# Nanobody substitutions against a Thorarchaeota Roadblock/LAMTOR2 protein

The target is a Roadblock/LAMTOR2 domain-containing protein from Candidatus Thorarchaeota.

Target sequence: MDATIDNEWRMLYANNPKIQAFAVLKDGEVIWVTENFHGLVDSASDLAEATTSMREKIEINSVAYKRVASSPETLIATADNNQGHLLMALVEGSIWVVAWATHDSIPELTVLDLSKTAVQLIHRL

Starting nanobody, numbered sequentially along the chain: QVQLQESGGGLVQAGGSLRLSCAASGSDDPIIRSGWYRQAPGKQRELVAAITSGGTTKYANSVKGRFTISRDNAANTVYLQMNSLKPEDTAVYYCNVRLLLPSGRVDKYWGQGTQVTVSS

Predicted complex (target, then binder):
Amino acid sequence: MDATIDNEWRMLYANNPKIQAFAVLKDGEVIWVTENFHGLVDSASDLAEATTSMREKIEINSVAYKRVASSPETLIATADNNQGHLLMALVEGSIWVVAWATHDSIPELTVLDLSKTAVQLIHRL
Amino acid sequence: QVQLQESGGGLVQAGGSLRLSCAASGSDDPIIRSGWYRQAPGKQRELVAAITSGGTTKYANSVKGRFTISRDNAANTVYLQMNSLKPEDTAVYYCNVRLLLPSGRVDKYWGQGTQVTVSS
Repeated sequence: MDATIDNEWRMLYANNPKIQAFAVLKDGEVIWVTENFHGLVDSASDLAEATTSMREKIEINSVAYKRVASSPETLIATADNNQGHLLMALVEGSIWVVAWATHDSIPELTVLDLSKTAVQLIHRL
Repeated sequence: QVQLQESGGGLVQAGGSLRLSCAASGSDDPIIRSGWYRQAPGKQRELVAAITSGGTTKYANSVKGRFTISRDNAANTVYLQMNSLKPEDTAVYYCNVRLLLPSGRVDKYWGQGTQVTVSS
């Protein structure tokens, strides 16, 4: 499991280095996280709730992200003051991948890269 | 190998206090979240309190204002101070820790549990 996730993360970063942090949620809990993103553990339940609600704001490490777009399989939220983008993509069921990308990324394109990673993880977690 | 040693449980009269301790040993990996859960007979295990490495706390509504979670980073120990105890607090209390492994995996470990019994 963790070698599989690490390999997909490394490939995602190699393809899009503006994505700088990554995590996997399952059943509203963080099961895998890059060291630079471990603060996500504090927000995991709020993130899981955001996938099923019209929640407008998500807070991680005292940074507020405003929801910009969402679908049943994706979520994009953006922080003010060039503090980046929070991106989520559905793997399957209750399993989501979560990423953070730099403010100069294009979140609508970046979430597609994350979605490709999510597809590669189907039935592998 | 992570080992969790719980202590501080016992029998106490309603209105009394207990302090639970959970000492973690056997790993150099950082603990990113610690918590206390409880399970009464015939009930599901429920979260009582949690604290993260950044100091953020969370409490079950039934214990807010009465219980306080804290940690001693130097001793790798988490505490639960339980005041104004009620018979409904009777349960086995379990320590839980979450470690971040170098691989990125988040592992969960449970203590063996300590009995808290509150008499009326």

All structures and binding outcomes here are computed predictions, not measurements.

## CDR3 and the CDR2 edge near His38

The first mutant is Leu101Ala, in the nanobody's CDR3, where the leucine makes no steady target contact. It ranks higher than the start and becomes the current lead. Alanine makes no contact either, so the contacts do not explain the gain.

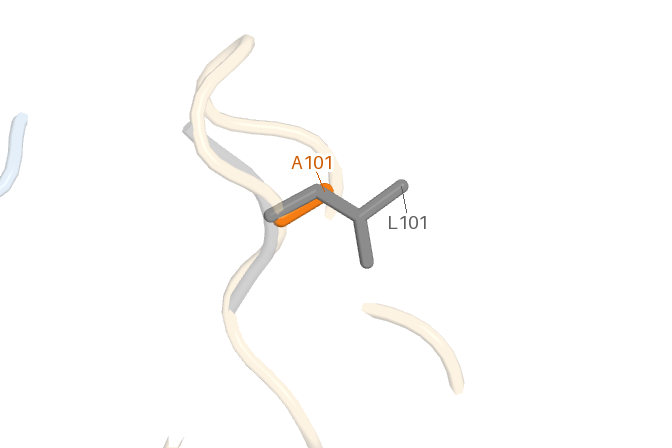
Leu101Ala, with the old side chain in gray and the new in orange; target residues, blue in these close-ups, are too distant to appear. Here and below, any dashes link polar atoms that lie close in one sampled model; some don't hold up in repeat predictions, and the text doesn't count them.

Asp28Thr/Ser53Asp/Gly54Ala alters CDR1 and CDR2. Of the old residues, only Ser53 reaches the target, grazing helical His38. The combination is predicted to stabilize the complex and is carried forward. Asp53 now packs against His38 and hydrogen-bonds to it, while Thr28 and Ala54 make no steady contact. A carboxylate is a good partner for an imidazole NH, making Asp53 the likeliest contributor, though its effect is not isolated.

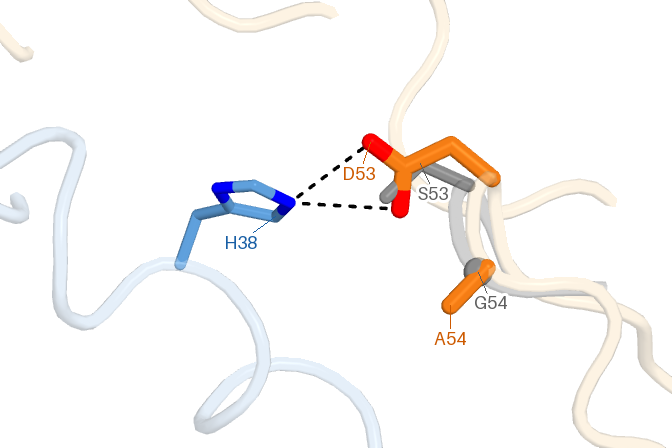
Ser53Asp and Gly54Ala beside target His38.

In Thr52Leu/Gly104Val/Arg105Ser, the outgoing Thr52 rests on target Asp42, and Gly104 shares a backbone hydrogen bond with target Val33. Arg105 lies against the target's Met1 and Asp2, forming a salt bridge with the latter. The mutant ranks far lower, with no reliable binding pose. Serine cannot replace that charge pair, and the larger residues at 52 and 104 may fit poorly, but their effects cannot be separated.

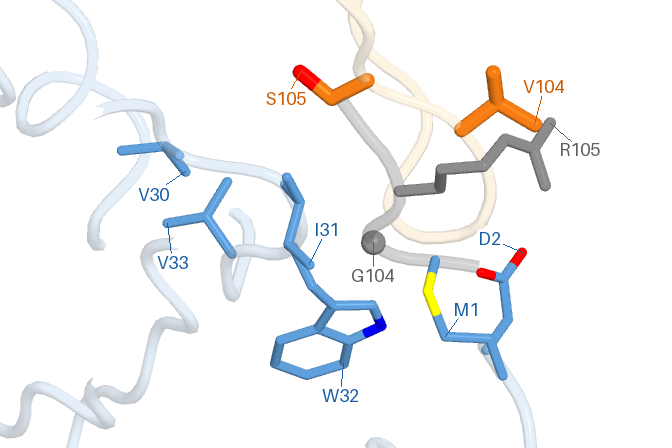
Arg105Ser and Gly104Val overlaid on the lead's pose, near target Met1, Asp2 and Val30 to Val33.

Asp53Ser/Thr56Ser/Ala101Leu replaces the partner of target His38 and two residues without steady contacts. It is predicted to destabilize the complex. Ser53 only brushes His38, so the lost hydrogen bond is a plausible cause, as is the return of the previously disfavored Leu101.

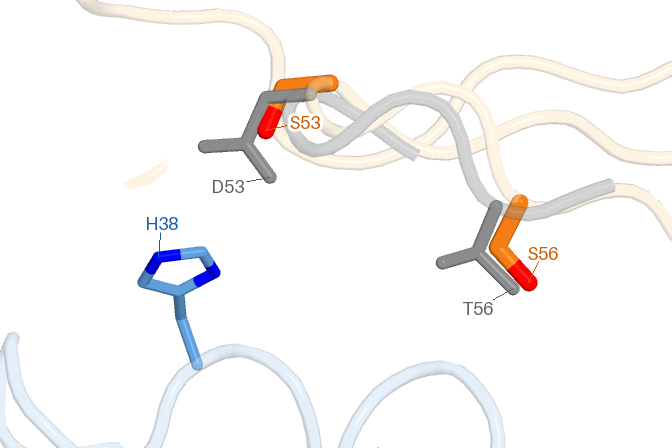
Asp53Ser and Thr56Ser with target His38.

## Around Asp42 and Glu29

Thr56Asn changes a CDR2 residue that has no steady partner on the target. The ranking is essentially unchanged, and the current lead stays. Asn56 just reaches target Asp42, while packing on target His38 passes from the nanobody's Asp53 to its Leu100. Position 56 appears peripheral.

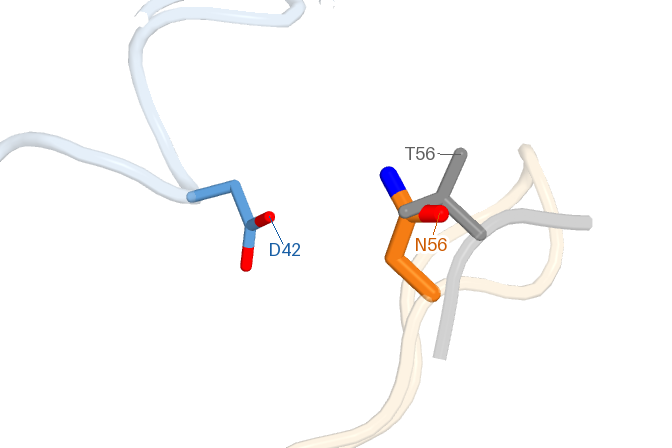
Thr56Asn near target Asp42.

Arg33Lys/Leu100Asp/Ser103Gly replaces Arg33, which packs on target Val41 and forms a salt bridge with Asp42, and Leu100, which lies against target Glu35. It also removes Ser103, which hydrogen-bonds to target Asp2 and, through the backbone, to Trp32. This mutant falls far below the current lead and yields no trustworthy pose. Aspartate may be repelled by Glu35, glycine has no hydroxyl for Asp2, and lysine lacks arginine's broad hydrogen-bonding head. Any of these could contribute.

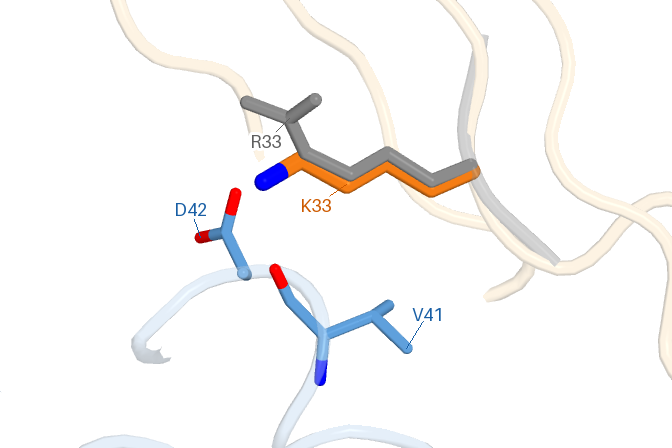
Arg33Lys superimposed on the lead's pose, with target Val41 and Asp42.

Arg98Ile removes a CDR3 arginine that forms a salt bridge with target Glu29 in the starting design but only skims it in the current lead. Predicted stability holds about level, and the substitution is not adopted here. Ile98 has no steady contact, although the nanobody's Arg33, Leu100 and Val106 gain packing on target Asp42, His38 and Trp32, respectively. The charge at 98 seems dispensable.

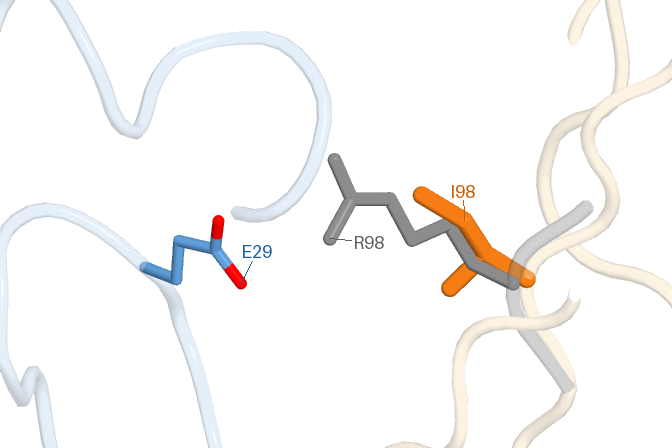
Arg98Ile and target Glu29.

## The target's helix and neighboring strand

Thr52Val/Asp53Glu/Gly104Tyr changes the nanobody residues that meet target Asp42, His38 and the Val33 backbone, respectively. It ranks much lower and cannot be placed on the target with confidence. Valine lacks threonine's hydroxyl, glutamate may overshoot His38, and tyrosine adds a bulky ring beside the strand. No single cause can be assigned.

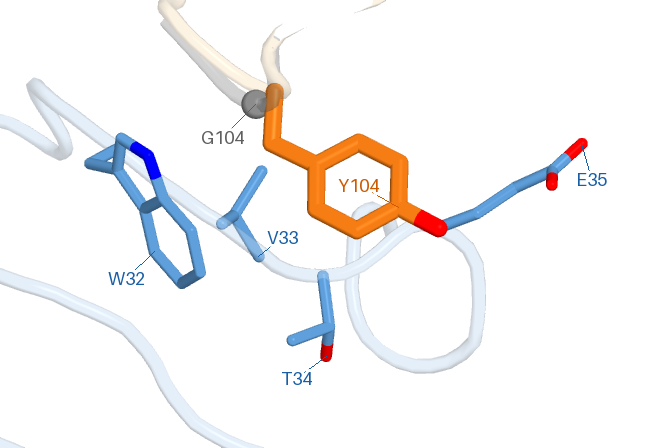
Gly104Tyr beside target Trp32, Val33, Thr34 and Glu35.

With Arg33Thr/Gly104Thr/Arg105Tyr, the nanobody gives up the arginines paired with target Asp42 and Asp2, along with the glycine bonded to Val33. Strong destabilization is predicted, and no dependable pose emerges. Losing positive charge opposite both aspartates is a reasonable explanation, although branching at 104 could also matter.

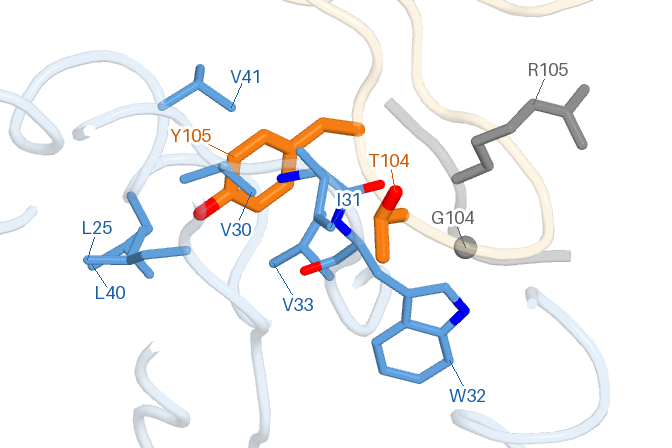
Arg105Tyr and Gly104Thr laid onto the lead's pose, with target residues including Val30 to Val33, Leu40 and Val41.

Asp53Ser/Ala54Gly/Ala101Leu restores three starting residues; of those replaced, only Asp53 contacts the target, at His38. The mutant ranks lower. Ser53 again makes only glancing contact, and the nanobody's Ile32 loses its packing on target Val41. The result fits a preference for Asp53 and Ala101 without separating them.

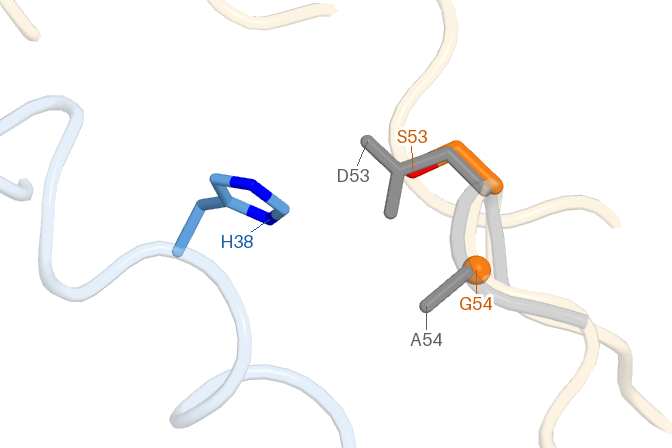
Asp53Ser and Ala54Gly near target His38.

Ile32Leu/Arg98Tyr/Arg105Met replaces Ile32, which sits against target His38 and Val41, Arg98, which grazes Glu29, and Arg105, the salt-bridge partner of Asp2. The ranking drops steeply, leaving the pose uncertain. Methionine offers length without charge, which may be insufficient at Asp2, but the altered shapes at 32 and 98 are also suspects.

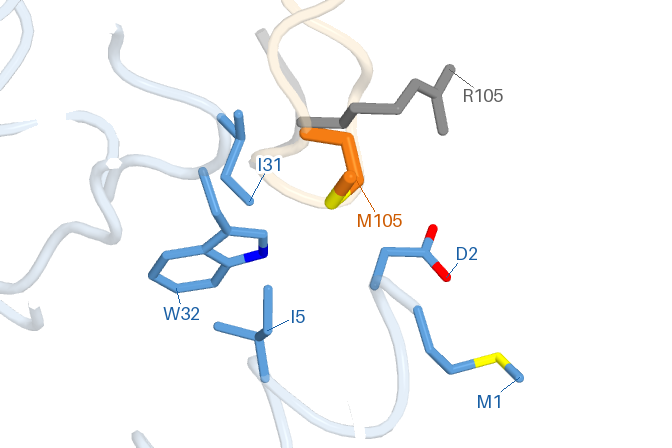
Arg105Met among target Met1, Asp2, Ile5, Ile31 and Trp32.

Val106Leu enlarges a CDR3 residue that packs on target Val30, Ile31 and Val41 and shares a backbone hydrogen bond with Ile31. On its own, it is predicted to destabilize the complex greatly. Leu106 keeps those contacts and adds Val33, and the nanobody's Arg98 gains a hydrogen bond to the target's Val30 backbone. However, Asp53 loses packing on target His38, as does Lys108 on target Glu29. Valine favors strand geometry and probably fits this hydrophobic patch closely, whereas the longer leucine may nudge the whole interface out of place.

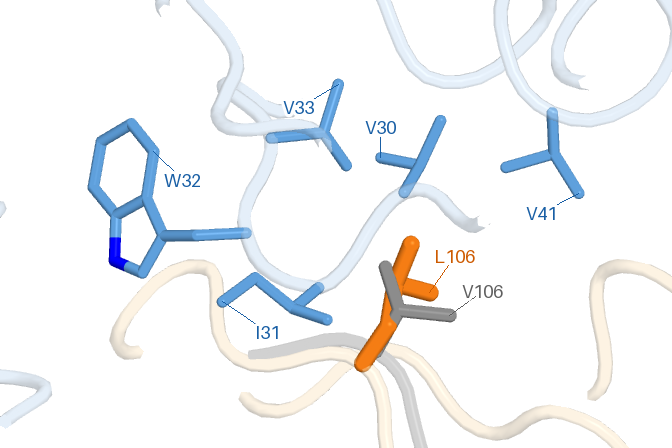
Val106Leu against target Val30 to Val33 and Val41.

## The CDR3 flanks and CDR2

Thr56Asn/Arg98Ile/Asp107Asn combines two individually neutral substitutions with a new one in CDR3. Thr56 and Asp107 have no steady contacts, and Arg98 only brushes target Glu29. This mutant ranks higher and takes over as the current lead. None of the new residues contacts the target steadily. The extra packing by the nanobody's Arg33, Leu100 and Val106 seen with Arg98Ile returns, while Lys108 loses packing on target Glu29 but retains its salt bridge. Removing Asp107's negative charge may suit this acidic surface, though the gain could depend on the combination.

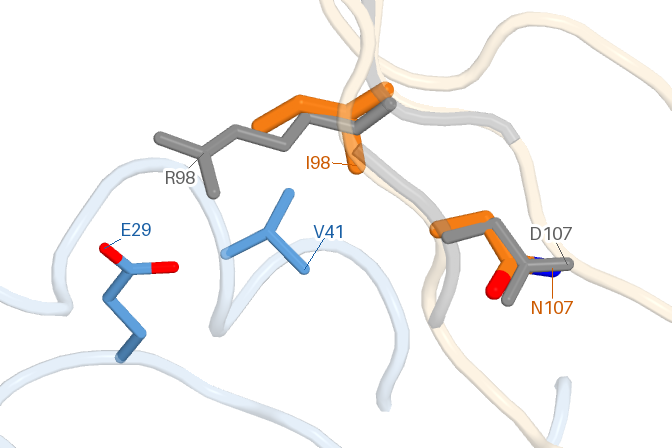
Arg98Ile and Asp107Asn, with target Glu29 and Val41.

Asp53His replaces only the aspartate that packs against and hydrogen-bonds to target His38. A large loss of stability is predicted. His53 still touches His38, but the hydrogen bond disappears. The nanobody's Lys58 also loses the salt bridge and hydrogen bond it makes with target Asp42 in the current lead, and Arg33 stops packing there. New packing by Ile98 on target Val41 and Leu100 on target Val33 evidently does not compensate. A short, acidic residue at 53 probably helps position the surrounding CDR2.

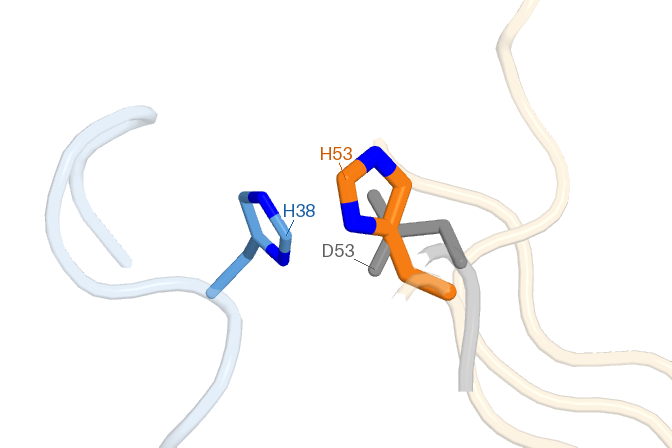
Asp53His facing target His38.

## CDR3 along the strand, and the helix contacts

Gly104Met adds a side chain where the nanobody has only a backbone hydrogen bond to target Val33. The mutant ranks about the same, so Gly104 stays. Met104 keeps the bond and lies along target Trp32, Val33, Thr34 and Glu35, while the nanobody's Leu100 loses contact with target His38. Glycine is therefore not essential, and the earlier losses involving this position cannot be blamed simply on adding a side chain.

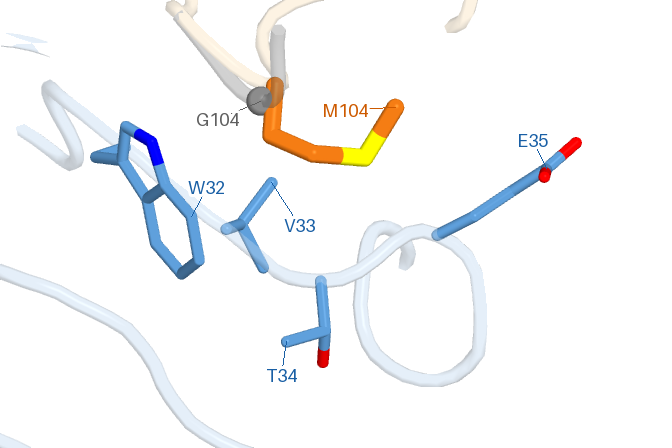
Gly104Met alongside target Trp32 to Glu35.

Ile98Leu reshapes a side chain with no steady target contact. It leaves predicted stability roughly unchanged and is not carried forward. Leu98 reaches target Val41, but the nanobody's Val106 loses packing on Val33 and Val41, and Arg33 loses it on Asp42. The changes appear to offset each other.

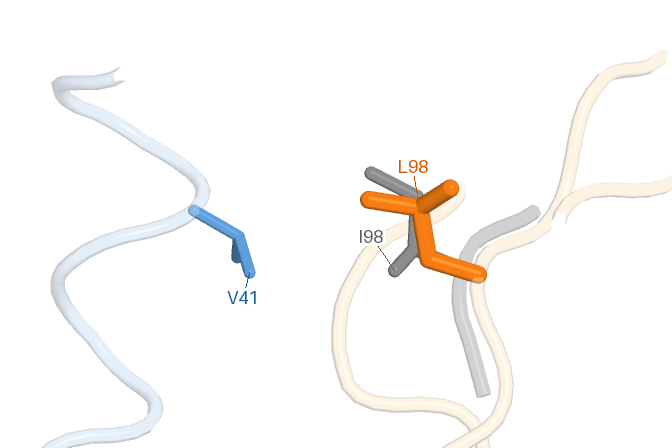
Ile98Leu near target Val41.

Arg105His/Val106Leu/Lys108Asn replaces the nanobody's salt-bridge partners for target Asp2 and Glu29, plus the valine nestled between the target's strand and Val41. It ranks far lower, with no credible pose. Val106Leu was already costly alone, and losing the flanking positive charges probably adds to the damage.

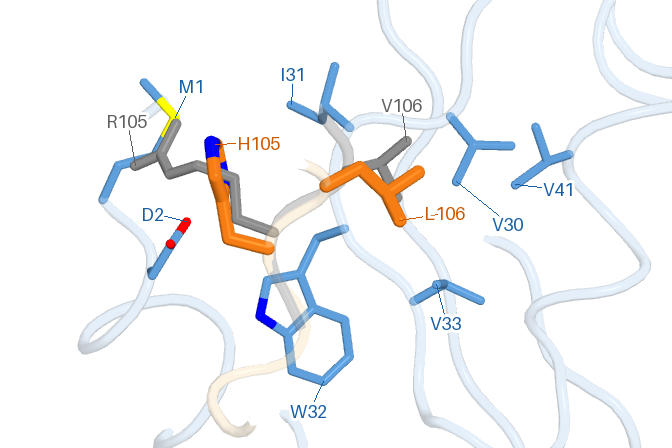
Val106Leu and Arg105His with target Met1, Asp2, Val30 to Val33 and Val41.

Ile32Asp/Asp53Tyr/Arg105Lys changes Ile32, packed on target His38 and Val41, Asp53, bonded to His38, and Arg105, paired with Asp2. The prediction is a sharply destabilized complex whose pose is unresolved. Aspartate puts charge against hydrophobic Val41, and tyrosine removes the carboxylate facing His38. With these alongside it, whether lysine can serve at 105 remains open.

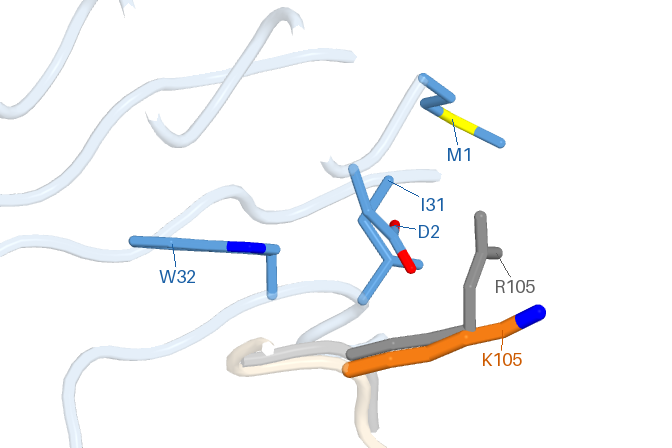
Arg105Lys near target Met1, Asp2, Ile31 and Trp32.

## What the target favors

The best design carries Asp28Thr/Ser53Asp/Gly54Ala/Thr56Asn/Arg98Ile/Leu101Ala/Asp107Asn. It ranks far higher than the start, and its interface is predicted with confidence.

Final nanobody: QVQLQESGGGLVQAGGSLRLSCAASGSTDPIIRSGWYRQAPGKQRELVAAITDAGNTKYANSVKGRFTISRDNAANTVYLQMNSLKPEDTAVYYCNVILLAPSGRVNKYWGQGTQVTVSS

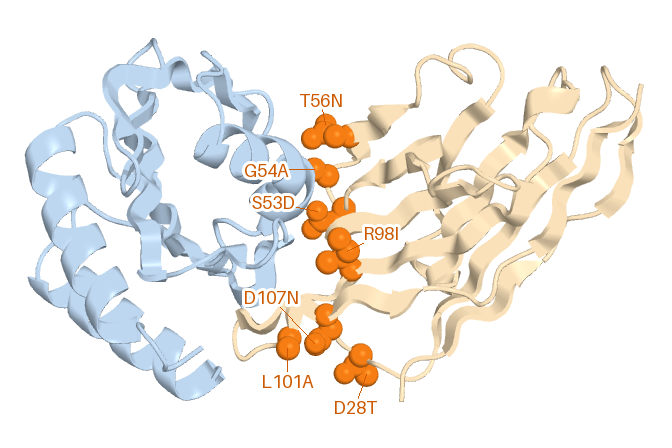
The final complex, with the target in pale blue, the nanobody in pale orange and side chains that differ from the start as orange spheres.

The predictions favor a CDR3 that pairs with the target's strand, with nanobody residues 103, 104 and 106 making backbone hydrogen bonds to Trp32, Val33 and Ile31. Position 106 prefers compact valine to leucine, while 104 accepts glycine or methionine. On the target's helix, His38 favors a short carboxylate at nanobody position 53, with Ile32 and Leu100 supplying hydrophobic packing nearby.

Around this core, the favored design answers the target's acids with positive or polar side chains: Arg33, Lys58 and Thr52 at Asp42, Arg105 and Ser103 at Asp2, and Lys108 at Glu29. Every mutant replacing Arg33 or Arg105 loses its predicted pose, although each also carries other substitutions. Nanobody positions 56 and 98 are more forgiving, and 101 favors alanine over leucine.

The predictions argue most clearly against leucine at 106 and histidine at 53, and more tentatively against removing the arginines at 33 and 105 or putting acids at 32 and 100. Extra hydrophobic contact alone brings no predicted gain, so preserving the backbone pairing and charge pairs appears to matter more.